Designing a minibinder against HypA

A glutamine sits midway along an exposed strand of HypA, a bacterial hydrogenase maturation factor, with hydrophobic residues on either side and a helix nearby. That strand and helix form the site for our 87-residue minibinder. Every structure and effect on binding here comes from a computer model's assessment of the interface, and none is measured.

Here is the target: MHELSIAQEIYRTSRAAVAAHGPGHLERVKVAVGELTAIEPDLLTFAWEALTGGGPDAGSVLDVEWHPARQFCAACNADKPRAQGTWLRLCPDCGQTLQVTGGQELDVLQVAFLPDGAGGETEGGNGRDG

Here is the starting binder: QRERDRYIINMRYREIRFGGGFRFILIWAEYFRYDRYDRVTEYRKQELIELRIRDGILIQRVRNIEYDFDRRRYRTTEEEYRYRERQ

Here is the predicted structure of the unmutated complex.
């Protein structure tokens, strides 16, 4: 299952991005995941929780932005819906060959990081706002 | 309003396959530090200039654009990062 591998690299990337800011914890990491990557969002978030739960970033959230693949007709300059979930080869409106677009995204989009401060806060519901 | 600073990094790190593994590689990033009143106290930006493979090493050149709040001006530098194959 490669979701753990992907989560490990997301984590390494996120920590590298904040390395210059000293001690603290990751609050949230946002990623784009395309439908055609074969990555299951729920398995990825489960892997993230398993990976981070034993360390300084316990409680951090992996936010997965899902990107579906689409069928695009260049002649119509428009996306066309699947027929009952089935990919179509030909545009139902003009008969031209459809192109599969999108759905291959795998990007890290945002990191939110909270440096250590005087607050020393404990978890619980919201946990940190007064 | 808050007792501590917050860092937000908006970015595009894209998965790039290299050898038998992969890495998330920076395409661009903007780094913000906010004080407790949500005012920006640090700002910098990175942009990918070049990505190439040389002698089994992935070489990434980036442009850094940083605002110097004391001098109220931007500084631009370039940096090079090297990544070895993961497998």
């Amino acid at each position: 299952m490669h979701e753990l591998s992907i989560a490990q690299e997301i984590y390494r990337t996120s920590r590298a991005a904040v390395a210059a800011h000293g001690p603290g914890h990751l609050e949230r990491v946002k990623v784009a995941v395309g439908e055609l990557t074969a990555i299951e969002p729920d398995l990825l978030t489960f892997a993230w929780e398993a990976l981070t739960g034993g360390g300084p970033d316990a409680g951090s959230v992996l936010d997965v932005e899902w990107h579906p693949a689409r069928q695009f007709c260049a002649a119509c300059n428009a996306d066309k819906p699947r027929a009952q979930g089935t990919w179509l080869r030909l545009c139902p409106d003009c008969g031209q060959t459809l192109q599969v677009t999108g759905g291959q995204e795998l990007d890290v989009l945002q990191v939110a990081f909270l440096p250590d401060g005087a607050g020393g806060e404990t978890e619980g519901g919201n946990g940190r706002d007064g | 309003q808050r007792e501590r600073d917050r860092y937000i990094i908006n970015m595009r790190y894209r998965e790039i396959r290299f050898g038998g593994g992969f890495r998330f590689i920076l395409i661009w990033a903007e780094y913000f530090r906010y004080d407790r009143y949500d005012r920006v106290t640090e700002y910098r930006k990175q942009e990918l200039i070049e990505l190439r493979i040389r002698d089994g090493i992935l070489i990434q050149r980036v442009r850094n654009i940083e605002y110097d709040f004391d001098r109220r001006r931007y500084r631009t530098t370039e940096e090079e990062y090297r990544y070895r194959e993961r497998q």

The glutamine is Gln110. The binder's first strand pairs with the target backbone from Leu106 to Phe113, while its second lays phenylalanines against the helix. Each variant is made from the running best and compared with it, and mutations are always in the binder.

We begin with Asn10 to Asp and Glu50 to Pro, and predicted affinity falls sharply. Asn10, in the first strand, normally hydrogen-bonds to target Gln110, while Glu50, in the third, has no lasting target contact. The variant cannot be placed reliably. Proline may disrupt its strand, but this pair cannot separate the two effects.

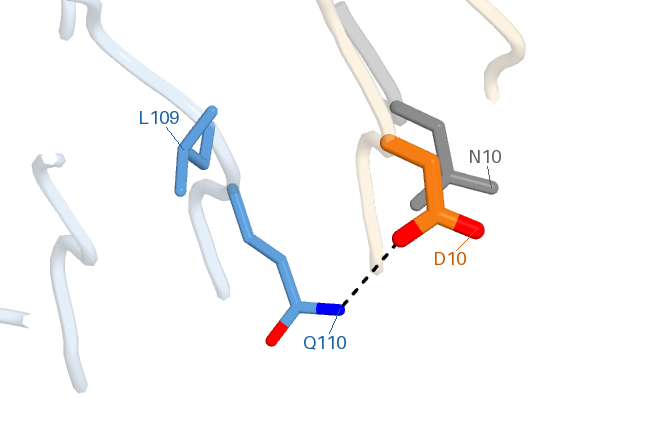
Asn10 to Asp beside target Leu109 and Gln110, with the old side chain gray, the new one orange and target residues blue. These views use one predicted model apiece and draw its polar contacts as dashes; only those that persist from model to model count as bonds in the text.

With Asn10 to Ile in place, the binder is predicted to underperform the running best by far. No dependable binding arrangement emerges. Isoleucine's side chain cannot hydrogen-bond to target Gln110, which suggests that this position needs a polar group.

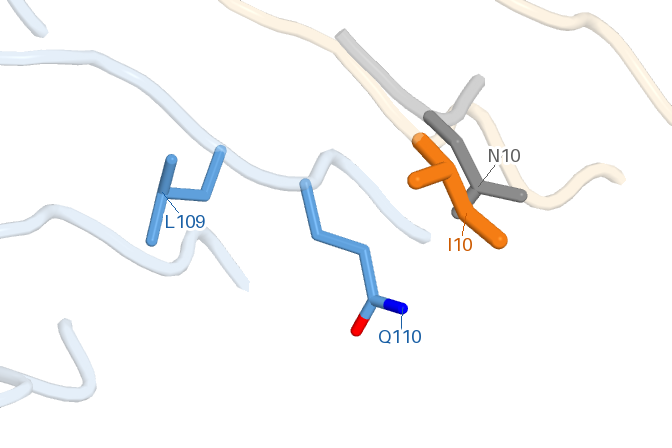
Asn10 to Ile beside target Leu109 and Gln110.

For the variant with Met11 to Ile and Arg86 to His, modelled binding strength shrinks greatly. Met11 lies against target Val108 through Val111, whereas Arg86, in a loop, has no steady partner. The new complex is uncertain. Branched isoleucine may fit poorly where flexible methionine rests, although the loop mutation could contribute.

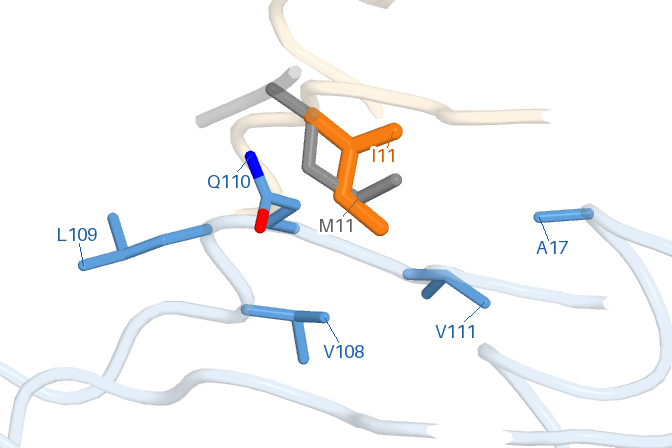
Met11 to Ile beside target Ala17 and Val108 through Val111.

With Arg4 to Lys and Ile8 to His, computed affinity drops steeply. Loop residue Arg4 only grazes the target, while Ile8 rests on target Gln110 and Ala112. Losing that hydrophobic packing is a plausible cause, but we have paired mutations and no trustworthy new structure.

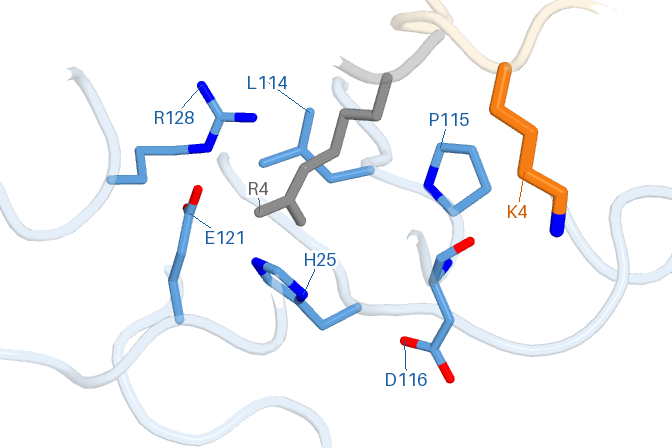
Arg4 to Lys, overlaid on the earlier design's pose, near target His25, Leu114, Pro115 and Glu121.

With Met11 to Phe alone, the binder is expected to trail the running best badly. Its position on the target becomes unclear. A rigid ring may be unable to follow the surface that methionine covers around target Val108 and Val111.

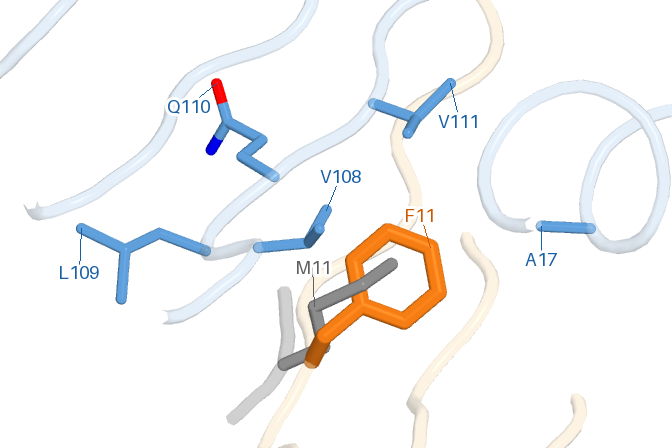
Met11 to Phe beside target Ala17 and Val108 through Val111.

For Ile9 to Thr with Glu42 to Met, predicted binding weakens greatly. Ile9 meets target Val111 through both packing and backbone hydrogen bonding, and third-strand Glu42 only brushes target His21. The variant has no reliable placement. Threonine may be too polar here, though neither mutation is tested alone.

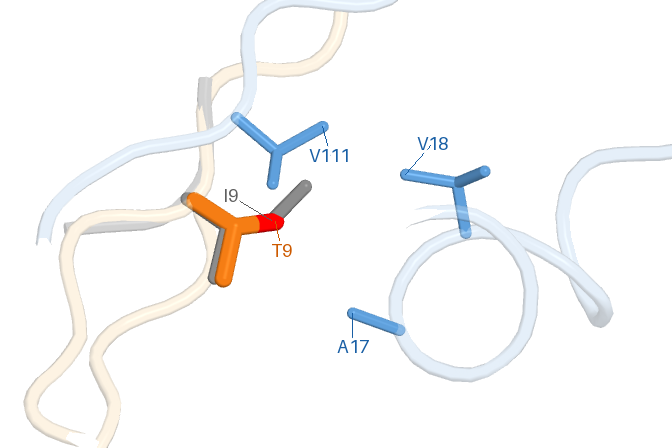
Ile9 to Thr beside target Ala17, Val18 and Val111.

With Asp5 to Trp, modelled affinity falls. This loop position goes from skimming target Leu114 and Pro115 to resting against target Ala118. The added contact does not explain the loss.

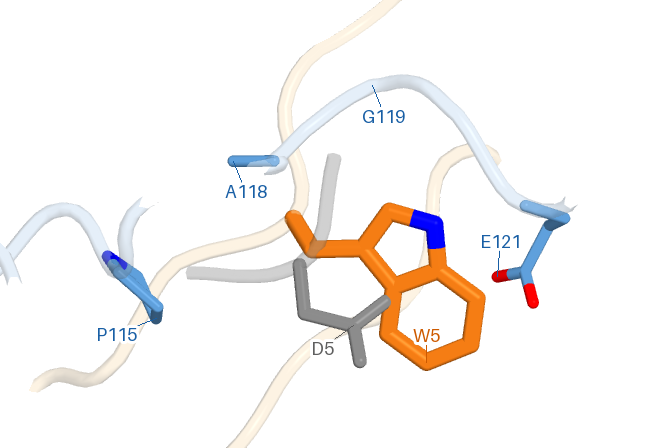
Asp5 to Trp near target Pro115, Ala118, Gly119 and Glu121.

With Met11 to Phe and Glu15 to Arg in place, the binder is predicted to fall far short of the running best, still the starting design. Glu15 normally pairs with the backbone of target Leu106, but the new contacts are uncertain. Phe11 is damaging by itself, so we learn little about arginine.

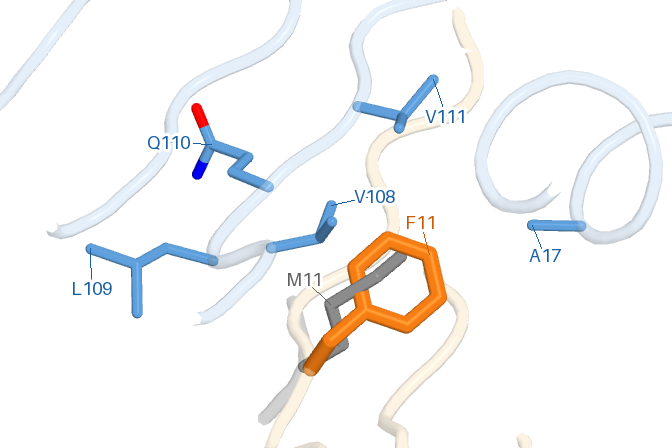
Met11 to Phe near target Ala17 and Val108 through Val111.

For the variant with Asn10 to Asp and Tyr31 to His, computed binding strength grows. Asp10 keeps the hydrogen bond to target Gln110. In the second strand, Tyr31 scarcely reaches target Ala17, whereas His31 packs against target His21 and hydrogen-bonds to it. Binder Arg4 also gains a hydrogen bond to the backbone of target Pro115. The histidine pairing is an attractive explanation, but neither mutation is isolated. We carry both forward.

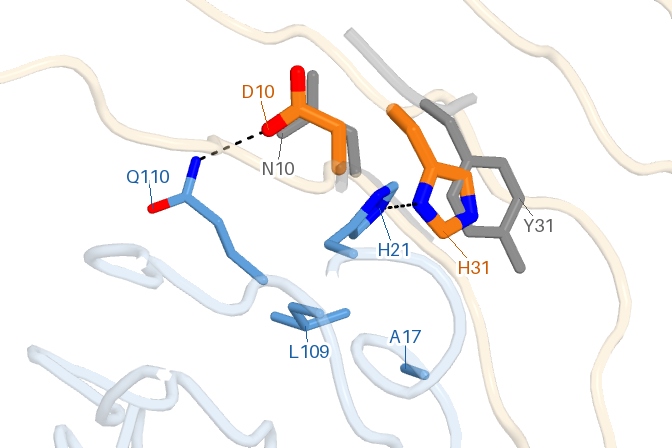
Asn10 to Asp and Tyr31 to His with target Ala17, His21, Leu109 and Gln110.

With Phe24 to Trp, predicted affinity plunges. Phe24 sits between Glu9, Ile10 and Thr13 of the target helix and Leu106 through Val108 of the target strand. Tryptophan yields no convincing complex, perhaps because its larger ring overfills that space.

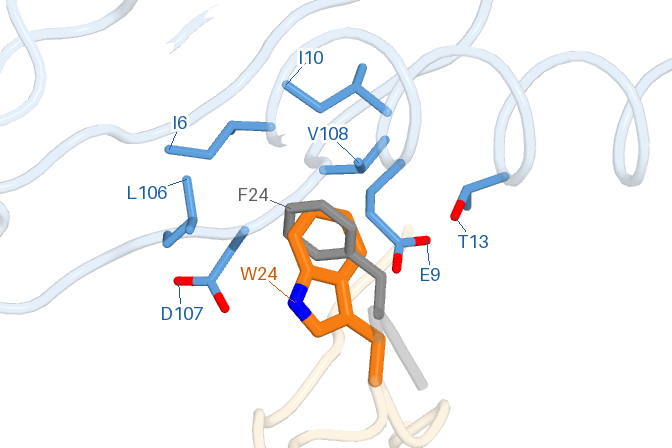
Phe24 to Trp among target Ile6, Glu9, Ile10, Thr13 and Leu106 through Val108.

With Glu15 to Ala in place, the binder is predicted to outbind the running best. Alanine retains both the backbone hydrogen bond and the packing with target Leu106, so the contacts do not explain the gain. Shedding a charge beside a hydrophobic residue may help. Ala15 joins the running best.

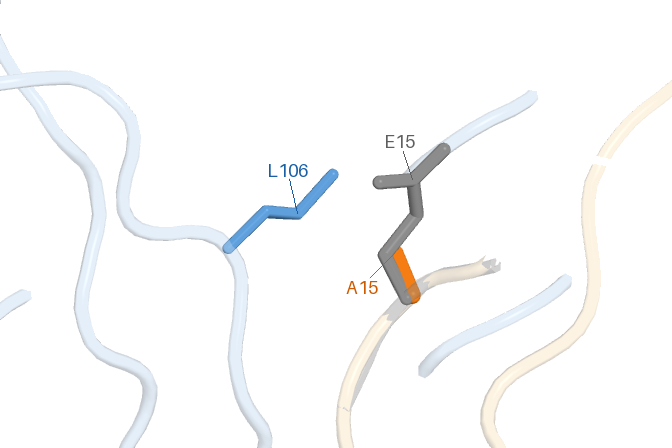
Glu15 to Ala beside target Leu106.

For the variant with Arg6 to Ile and Tyr7 to Thr, modelled binding strength persists at about the same level. Ile6 gives up a salt bridge to target Glu27 but stays against Leu114. Thr7 loses target Pro115 while keeping His21 and Phe113, including the backbone bond. Binder Ile9 shifts its packing from target Val111 to Ala17 and Val18. This end of the strand seems adaptable, but neither mutation is kept.

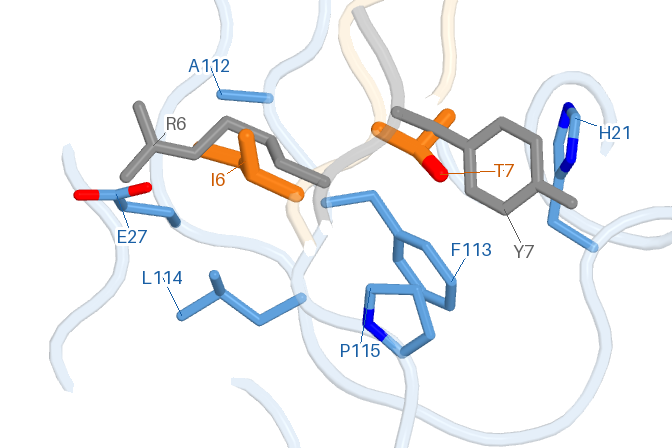
Arg6 to Ile and Tyr7 to Thr near target His21, Glu27 and Ala112 through Pro115.

With Asp10 to His, computed affinity stays roughly where it is. Histidine also hydrogen-bonds to target Gln110, although binder Arg4 and Arg12 lose their packing against target Leu114 and Leu109, respectively. Hydrogen bonding may matter more here than charge. We stay with Asp10.

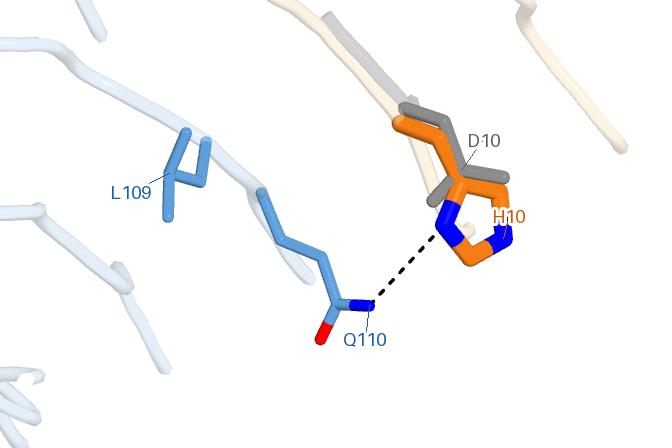
Asp10 to His beside target Leu109 and Gln110.

With Met11 to Ser and His31 to Leu in place, the binder is expected to underperform the running best. Serine hydrogen-bonds to the backbone of target Val108 and Leu109 but loses methionine's packing. Leucine touches target His21 without hydrogen-bonding to it. Elsewhere, binder Arg44 gains a hydrogen bond to that histidine, Tyr7 loses contact with it, and Ile9 picks up target Ala17 and Phe113. Either mutation could account for the decline.

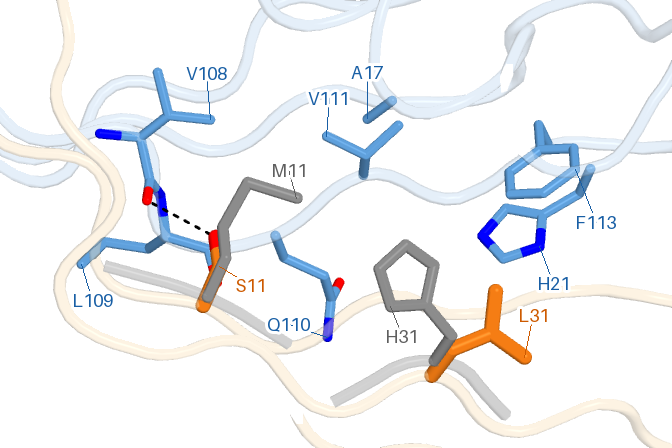
Met11 to Ser and His31 to Leu with target Ala17, His21, Val108 through Val111 and Phe113.

For Arg4 to Leu with Arg12 to Met, predicted binding strength shrinks dramatically. In the running best, Arg4 touches target Leu114 and bonds to the Pro115 backbone, while Arg12 lies against target Asp107 and Leu109. The variant's placement is unreliable. Removing positive charge near acidic target residues may hurt, but we cannot apportion the loss.

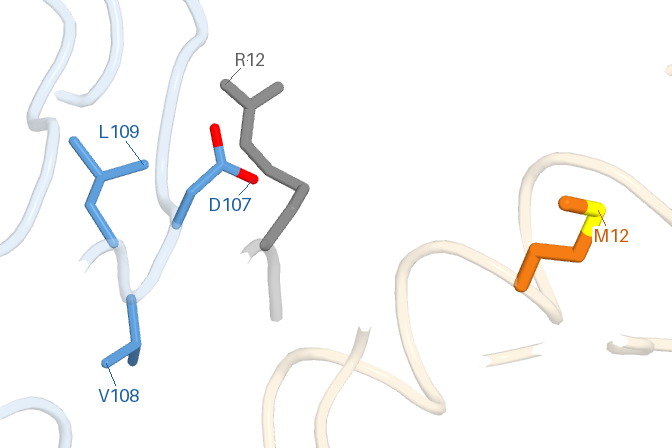
Arg12 to Met, overlaid on the earlier design's pose, beside target Asp107, Val108 and Leu109.

With Phe24 to Asn, modelled affinity falls a long way. Asparagine still touches target Glu9 and Thr13 and adds hydrogen bonds, but it loses target Ile10 and Leu106 through Val108. Binder Phe22 also loses target Glu9. Polar bonds apparently cannot replace a ring spanning helix and strand.

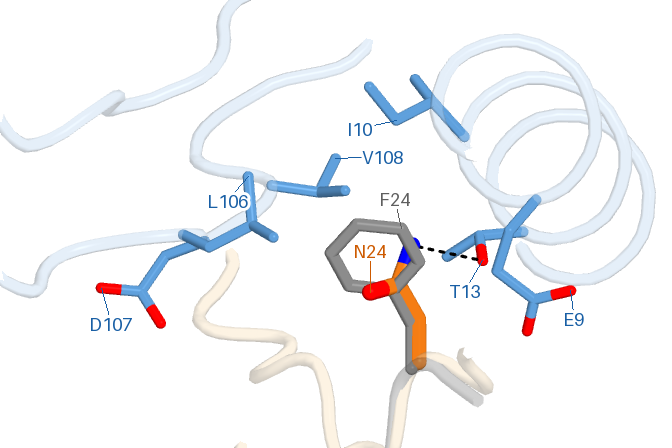
Phe24 to Asn among target Glu9, Ile10, Thr13 and Leu106 through Val108.

With Phe32 to Arg in place, the binder is predicted to outbind the running best. Neither side chain at this second-strand position makes steady contact with the target, and binder Arg4 and Arg12 lose some packing, so the contacts leave the gain unexplained. An effect on the binder's own fold is possible. We keep Arg32.

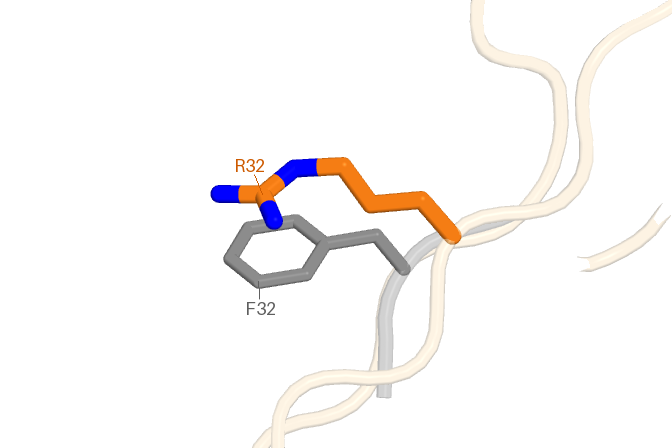
Phe32 to Arg, with no target residue close enough to be drawn.

The best design overall therefore carries Asn10 to Asp, Glu15 to Ala, Tyr31 to His and Phe32 to Arg. Its predicted binding is far better than the starting design's, and its interface is modelled with confidence.

Here is its sequence: QRERDRYIIDMRYRAIRFGGGFRFILIWAEHRRYDRYDRVTEYRKQELIELRIRDGILIQRVRNIEYDFDRRRYRTTEEEYRYRERQ

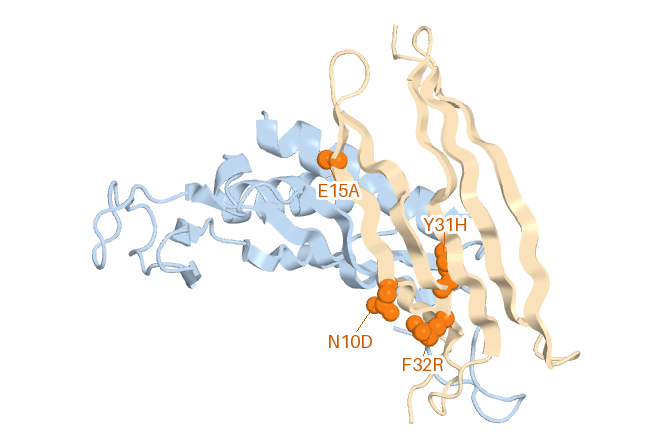
The final complex, with the target pale blue, the binder pale orange and side chains that differ from the start as orange spheres.

So what does HypA want from a binder? The predictions favor a strand whose positions 7, 9, 11, 13 and 15 pair with the target backbone from Phe113 back to Leu106. Along it, they favor flexible, hydrophobic methionine at 11, a hydrogen-bonding side chain at 10 facing target Gln110, and alanine over glutamate at 15. On the second strand, they favor phenylalanine at 24, between the target's helix and strand. Evidence from paired mutations also supports histidine at 31 against target His21, isoleucines at 8 and 9, and arginines at 4 and 12. Binder Arg12 and Arg14 both end up in salt bridges with target Asp107.

The predictions tolerate change at binder positions 6 and 7 and prefer arginine to phenylalanine at 32, off the interface. They argue against isoleucine at 10, phenylalanine at 11, tryptophan at 5, and either a larger ring or a small polar side chain at 24.